# Shaping an antibody against a Lachnospiraceae glutaredoxin

The target is a glutaredoxin from Lachnospiraceae, a member of a family of small redox proteins. Its binding site covers one face of a helix, with a neighbouring strand and loops.

Target sequence: MRVTLIGSHLCPDTVAAMNRLLAEGAEIEYKDILSCHRDLREYLNLRDNSPVFDEVRGTDRLGVPCFITEDGTVTLDIADVLGHR

Starting antibody Fv, heavy and light chains: VH: DVQLQESGPSLVKPSQTLSLTCSVTGDSIARTQWSWIRKFPGNRLEYMGFVMPGGIPIYNPSLKSRISITRDTSKNQYYLDLNSVTTEDTATYYCANGVLFYWGQGTLVTVSA VL: DIVLTQSPATLSVTPGNSVSLSCRASQSVSDVLHWYQQKSHESPRLLIKYASQLASGIPSRFSGSGSGTDFTLSINSVETEDFGMYFCQQQDGVSTTFGGGTKLEIK

On the target, the helix presents P12, V15, M18, N19, R20, L22, A23 and E24, the strand I28, Y30 and D32, and the loops H9, C11 and S35. Numbering runs sequentially along each chain, not by an antibody scheme.

Every structure and binding outcome here is computed, and none is measured. Each step alters the reference, meaning the best design so far, and is compared with it.

## The loops around the helix

Problem: In step 1, light-chain V to Y at position 32, Y to E at position 50 and G to M at position 93 boost affinity. True or false?

Solution: False; predicted affinity falls sharply. In the reference, light-chain Y50 lies against target R20 and A23 and hydrogen-bonds to the backbone of N19 and R20, while V32 and G93 only graze the target. The variant has no reliable pose. Losing the ring is a plausible cost, but the three changes cannot be separated.

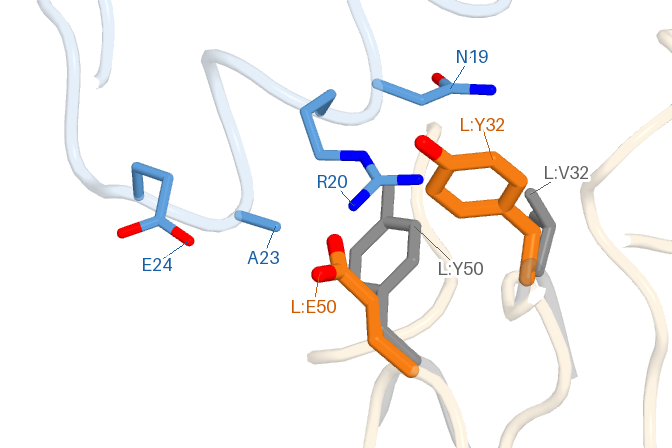
Light-chain Y to E at position 50 and V to Y at position 32, laid onto the reference pose near target N19, R20, A23 and E24, with old side chains gray, new ones orange and target residues blue. The close-ups each come from a single predicted structure, whose polar contacts are dashed; some don't hold up in repeat predictions, and the text doesn't count them.

Problem: For step 2, would I regret ordering heavy-chain I to V at position 56 and F to I at position 101, with light-chain G to H at position 93?

Solution: Probably; modelled binding gets much worse. Heavy-chain I56 rests on target H9, and heavy-chain F101 on A23. Both replacements are smaller and may leave gaps, though the model finds no dependable placement to confirm this.

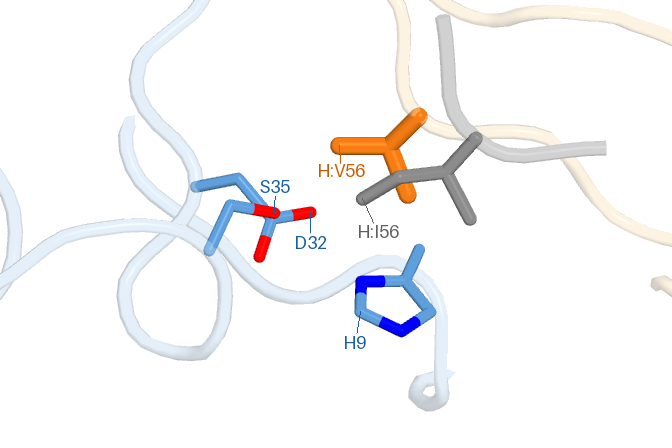
Heavy-chain I to V at position 56, with target H9, D32 and S35.

Problem: Can step 3, heavy-chain G to V at position 98 with light-chain V to Y at position 32, out-bind the reference?

Solution: No, it is predicted to fall short. The original residues just brush target N19 and R20, respectively. Added bulk may crowd the helix, but the variant's position is too uncertain to tell.

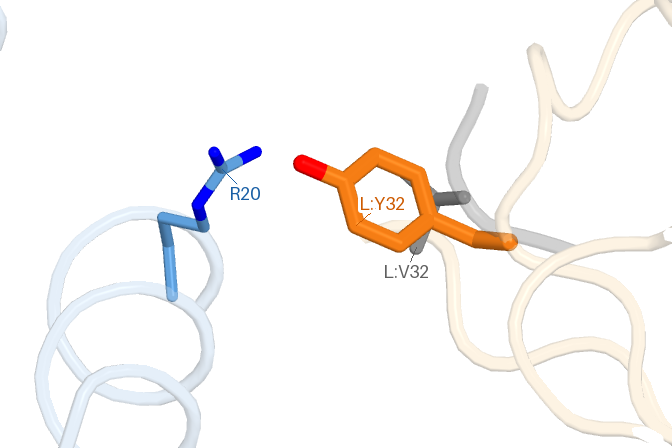
Light-chain V to Y at position 32, beside target R20.

Problem: Does step 4, heavy-chain I to L at position 56 with light-chain G to D at position 93, raise binding?

Solution: It doesn't; computed binding drops steeply, and no clear pose remains. Leucine branches differently from the isoleucine that meets target H9, and aspartate brings charge near nonpolar target P12 and V15. Either could be responsible.

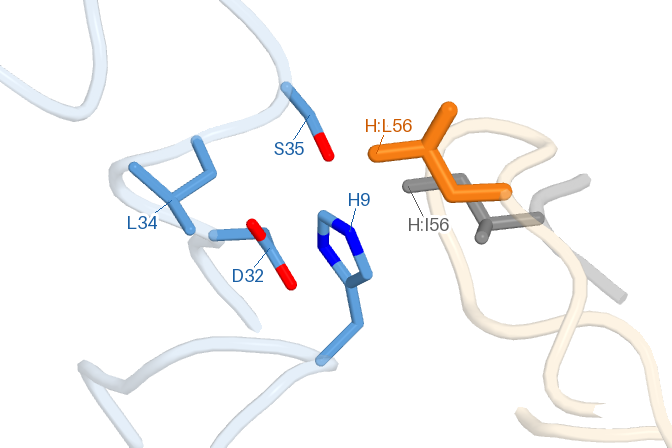
Heavy-chain I to L at position 56, with target H9, D32, L34 and S35.

## CDR-H2 and the light-chain loops

Problem: Suppose step 5 introduces heavy-chain P to L at position 53 and light-chain G to F at position 93. What happens to binding?

Solution: It is predicted to improve, and this becomes the reference. Heavy-chain L53 keeps proline's contacts with target M18 and Y30 and also reaches I28. Light-chain F93 covers target L10, P12 and V15, where glycine offered little. Nearby, heavy-chain Q33 picks up target L22 as T32 and V99 let go of it. Both changes add nonpolar contact, and this step cannot divide the credit.

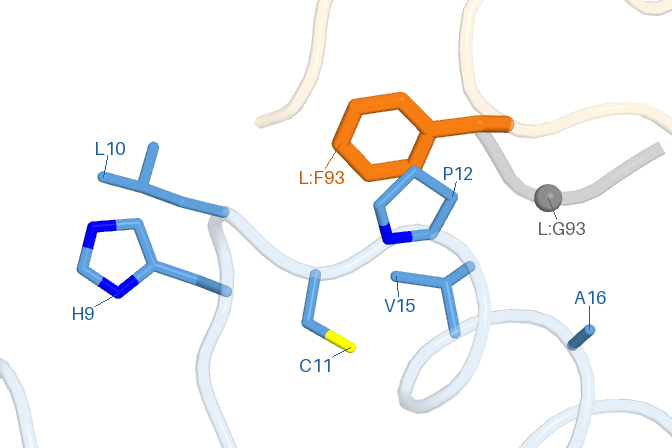
Light-chain G to F at position 93, with target H9, L10, P12 and V15.

Problem: In step 6, do heavy-chain L to D at position 53 and light-chain V to P at position 32 and F to W at position 93 leave binding increased, decreased or unchanged?

Solution: Greatly decreased, by prediction, with no trustworthy pose. Aspartate seems ill suited to the greasy patch of target M18, I28 and Y30. Proline could also distort CDR-L1, and tryptophan may be too large beside target P12 and V15.

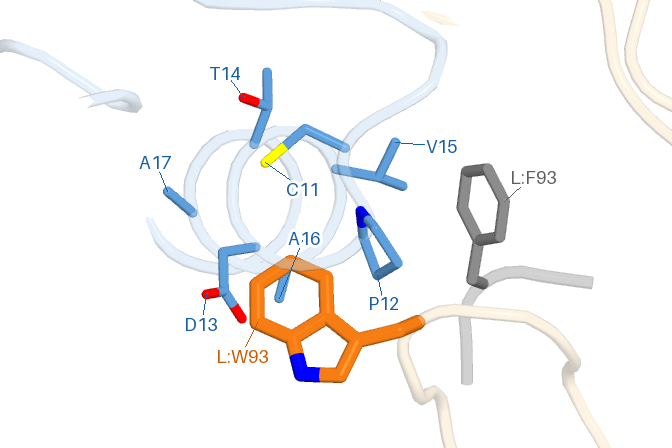
Light-chain F to W at position 93, laid onto the reference pose near target P12, V15 and A16.

Problem: In step 7, light-chain A to V at position 55 boosts affinity. True or false?

Solution: False; expected affinity stays about level. Neither side chain at this CDR-L2 position keeps in touch with the target, and the change is not kept.

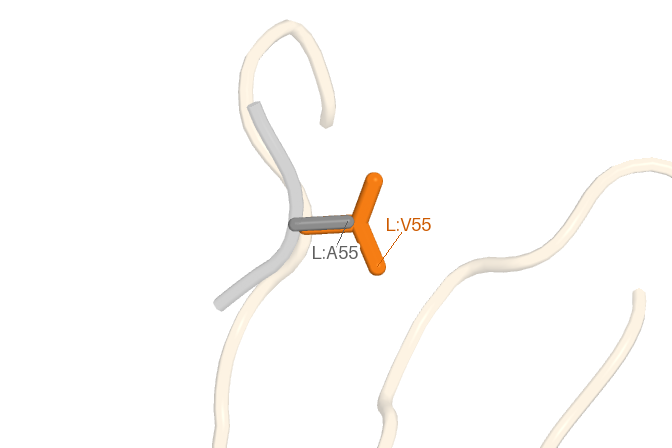
Light-chain A to V at position 55, with no target residue close enough to draw.

Problem: Would I regret ordering step 8, heavy-chain I to L at position 56 with light-chain V to D at position 32?

Solution: Probably; predicted binding is far weaker. Aspartate might seem a partner for nearby target R20, but light-chain D31 already pairs with it. The variant cannot be placed reliably. As in step 4, leucine replaces the isoleucine on target H9 alongside another change, so its own effect stays unknown.

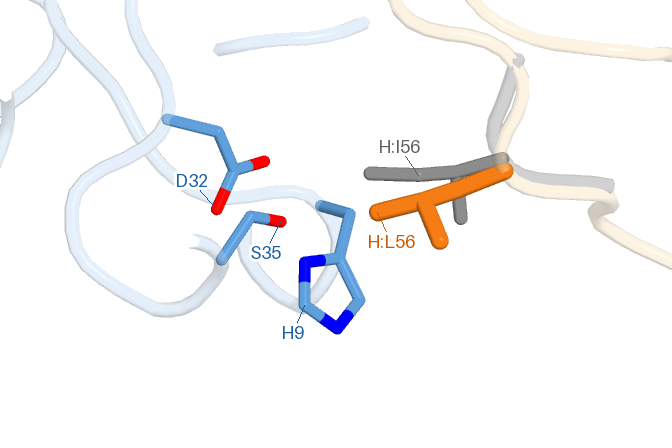
Heavy-chain I to L at position 56, near target H9, D32 and S35.

Problem: Can step 9, heavy-chain I to P at position 58, out-bind the reference?

Solution: No, it falls far short in the model and has no settled pose. Heavy-chain I58 hardly reaches target H9, so lost contact explains little. Proline lacks a backbone NH and may disrupt the structure supporting CDR-H2.

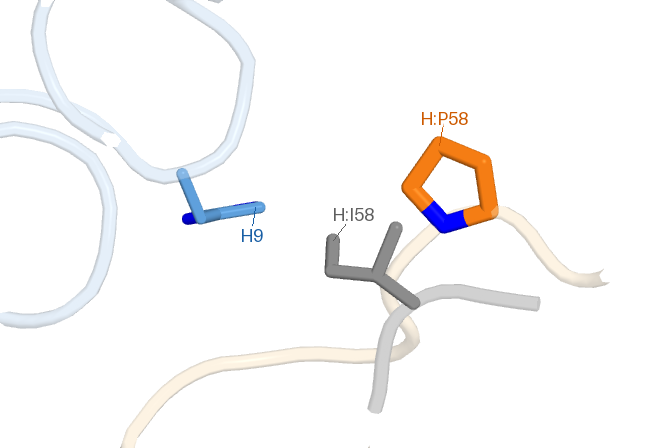
Heavy-chain I to P at position 58, laid onto the reference pose beside target H9.

## The helix from R20 to E24

Problem: Does step 10, heavy-chain F to W at position 101 with light-chain Y to R at position 50, raise binding?

Solution: It doesn't; it lowers predicted binding greatly. This swaps the heavy-chain ring that starts out against target A23 and the light-chain ring lying on R20 and A23. Arginine could in principle pair with target E24, but no credible pose emerges to show it.

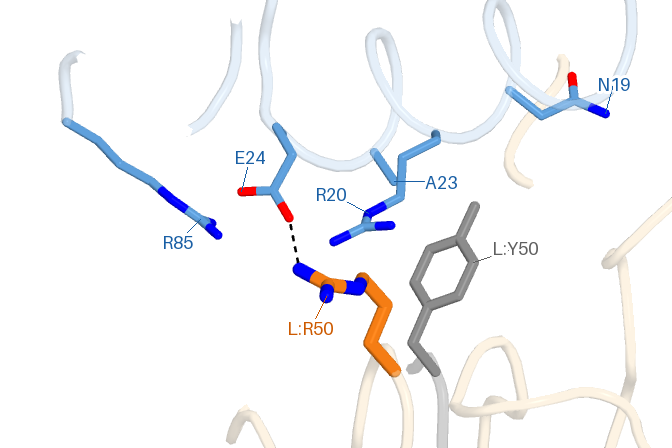
Light-chain Y to R at position 50, with target N19, R20, A23, E24 and R85.

Problem: Suppose step 11 makes only light-chain Y to D at position 50. What happens to binding?

Solution: It is expected to weaken severely. The hydrogen bond to the target R20 backbone disappears, as does the packing on R20 and A23, and aspartate sits near the like charge of target E24. Repulsion may contribute, but the missing tyrosine is what all three variants at this position share.

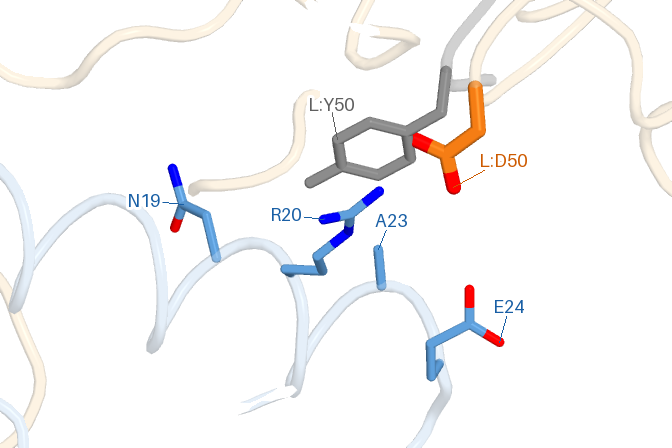
Light-chain Y to D at position 50, with target N19, R20, A23 and E24.

Problem: In step 12, do heavy-chain F to L at position 50 and light-chain D to E at position 31 and K to R at position 49 leave binding increased, decreased or unchanged?

Solution: Decreased, according to the model. Light-chain R49 keeps lysine's hydrogen bond to the target A23 backbone and adds a salt bridge to E24. However, light-chain E31 loses the salt bridge to target R20, heavy-chain L50 no longer holds target V15, and light-chain Y50 drops its hydrogen bond. These losses appear to outweigh the new pairing.

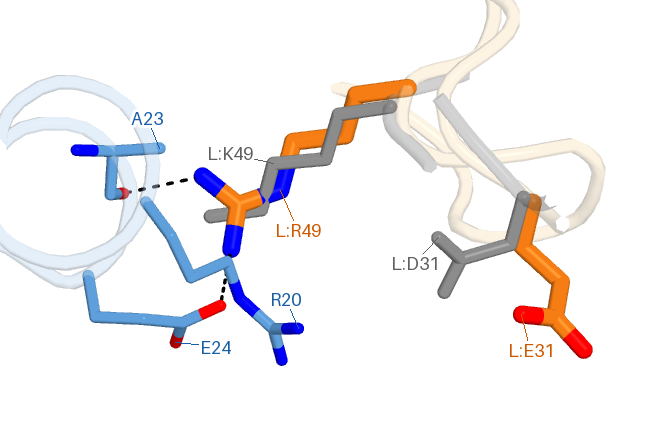
Light-chain K to R at position 49 and D to E at position 31, with target R20, A23 and E24.

## CDR-H1, CDR-H2 and CDR-L3

Problem: In step 13, heavy-chain Q to N at position 33 boosts affinity. True or false?

Solution: True; predicted affinity goes up, making this the reference. Glutamine packs against target M18 and L22 and hydrogen-bonds to N19, whereas the shorter asparagine only skims them. Heavy-chain T32 regains target L22, but light-chain K49 and Y50 lose their hydrogen bonds to the target backbone. The contacts do not explain the gain.

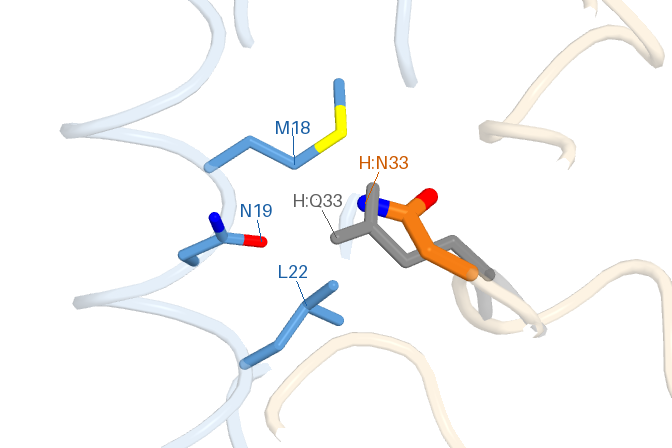
Heavy-chain Q to N at position 33, with target M18, N19 and L22.

Problem: Would I regret ordering step 14, light-chain F to G at position 93?

Solution: Not really; computed binding is about the same, and the reference keeps phenylalanine. Glycine gives up the ring's packing on target H9, L10, P12 and V15, while light-chain V94 returns to V15 and may compensate. This hints that heavy-chain L53 mattered more in step 5, although the background now differs.

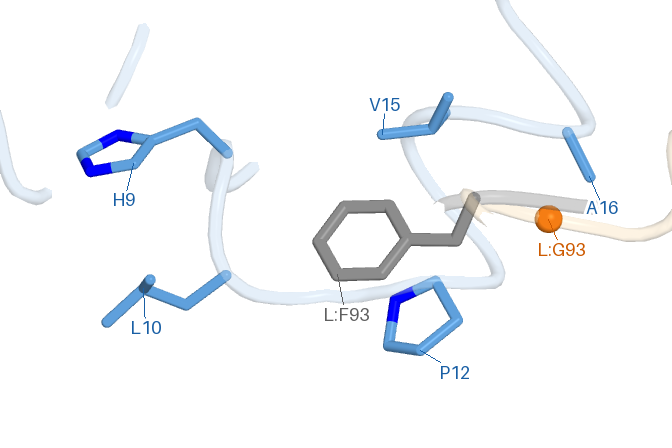
Light-chain F to G at position 93, with target H9, L10, P12, V15 and A16.

Problem: Can step 15, heavy-chain T to P at position 32 and L to H at position 53 with light-chain F to R at position 93, out-bind the reference?

Solution: No, it is predicted to fall far short, without a convincing pose. Proline may bend the loop that meets target L22, while histidine and arginine bring polar groups to largely nonpolar patches around target I28 and V15. No single change can be blamed.

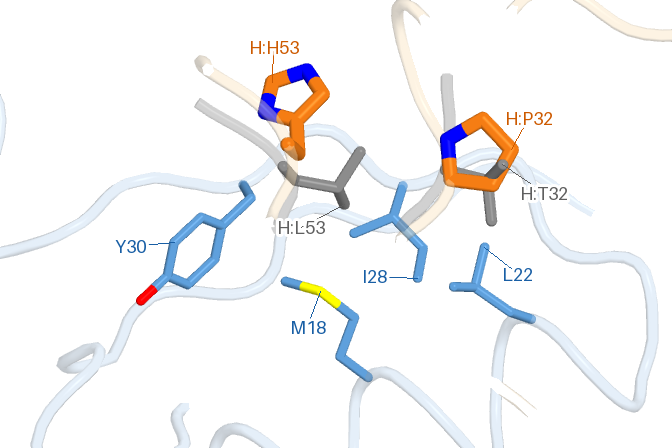
Heavy-chain L to H at position 53 and T to P at position 32, with target M18, L22, I28 and Y30.

Problem: Does step 16, heavy-chain T to N at position 32 with light-chain V to D at position 94 and T to S at position 96, raise binding?

Solution: It does in the model, and all three changes enter the reference. Heavy-chain N32 meets target L22 as threonine does, and neither light-chain position has lasting target contact before or after. Heavy-chain N33 now packs against L22, and light-chain K49 recovers its bond to the target A23 backbone. The benefit may be indirect, and its source is unresolved.

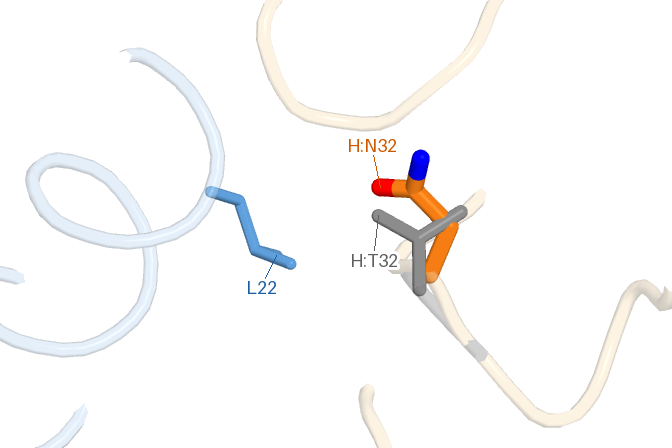
Heavy-chain T to N at position 32, beside target L22.

Problem: Suppose step 17 introduces heavy-chain L to E at position 53. What happens to binding?

Solution: It is predicted to weaken greatly. Glutamate keeps target Y30 but loses M18 and I28, and heavy-chain N33 loses both its hydrogen bond to target N19 and its contact with L22. This patch seems to prefer a nonpolar partner, consistent with the aspartate and histidine variants.

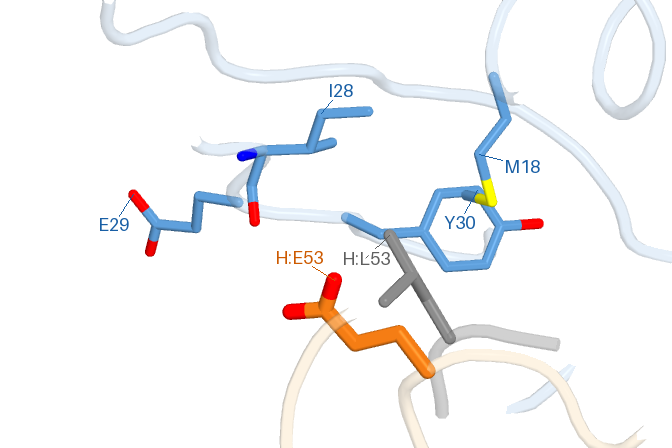
Heavy-chain L to E at position 53, with target M18, I28, E29 and Y30.

## What the target wants

The best design comes from step 16, with a confidently modelled interface and far better predicted binding than the start. It carries heavy-chain N32, N33 and L53 and light-chain F93, D94 and S96.

Final sequence: VH: DVQLQESGPSLVKPSQTLSLTCSVTGDSIARNNWSWIRKFPGNRLEYMGFVMLGGIPIYNPSLKSRISITRDTSKNQYYLDLNSVTTEDTATYYCANGVLFYWGQGTLVTVSA VL: DIVLTQSPATLSVTPGNSVSLSCRASQSVSDVLHWYQQKSHESPRLLIKYASQLASGIPSRFSGSGSGTDFTLSINSVETEDFGMYFCQQQDFDSSTFGGGTKLEIK

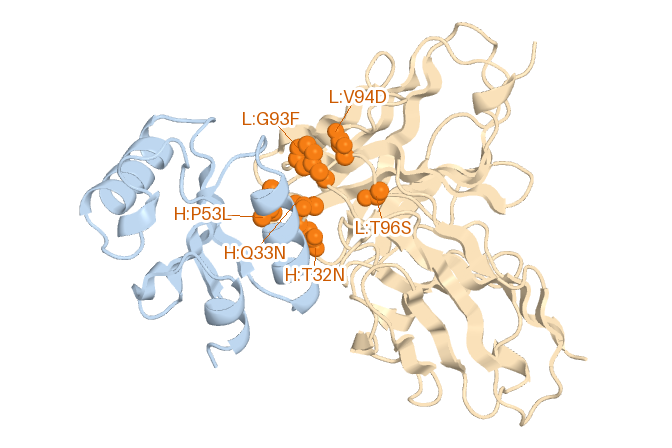
The final complex, with the target pale blue, the binder pale orange and side chains that differ from the start as orange spheres.

On the heavy chain, the predictions favor nonpolar L53 against target M18, I28 and Y30, flanked by M52 and by I56 on target H9 and D32. They prefer asparagine to glutamine at position 33, where it finally hydrogen-bonds to target N19 and joins N32 on L22. Heavy-chain F50 covers target V15, and V99 meets N19 and A23.

On the light chain, they favor aromatic Y50 over target R20 and A23, with D31 pairing with R20 and K49 bonding to the A23 backbone. Light-chain F93 covers target P12 and V15, though glycine does about as well.

The clearest things to avoid, each predicted to be costly alone, are glutamate at heavy-chain 53, aspartate at light-chain 50 and proline at heavy-chain 58. Replacing heavy-chain I56 or F101, or light-chain V32, also fares poorly in the models, but only ever alongside other changes.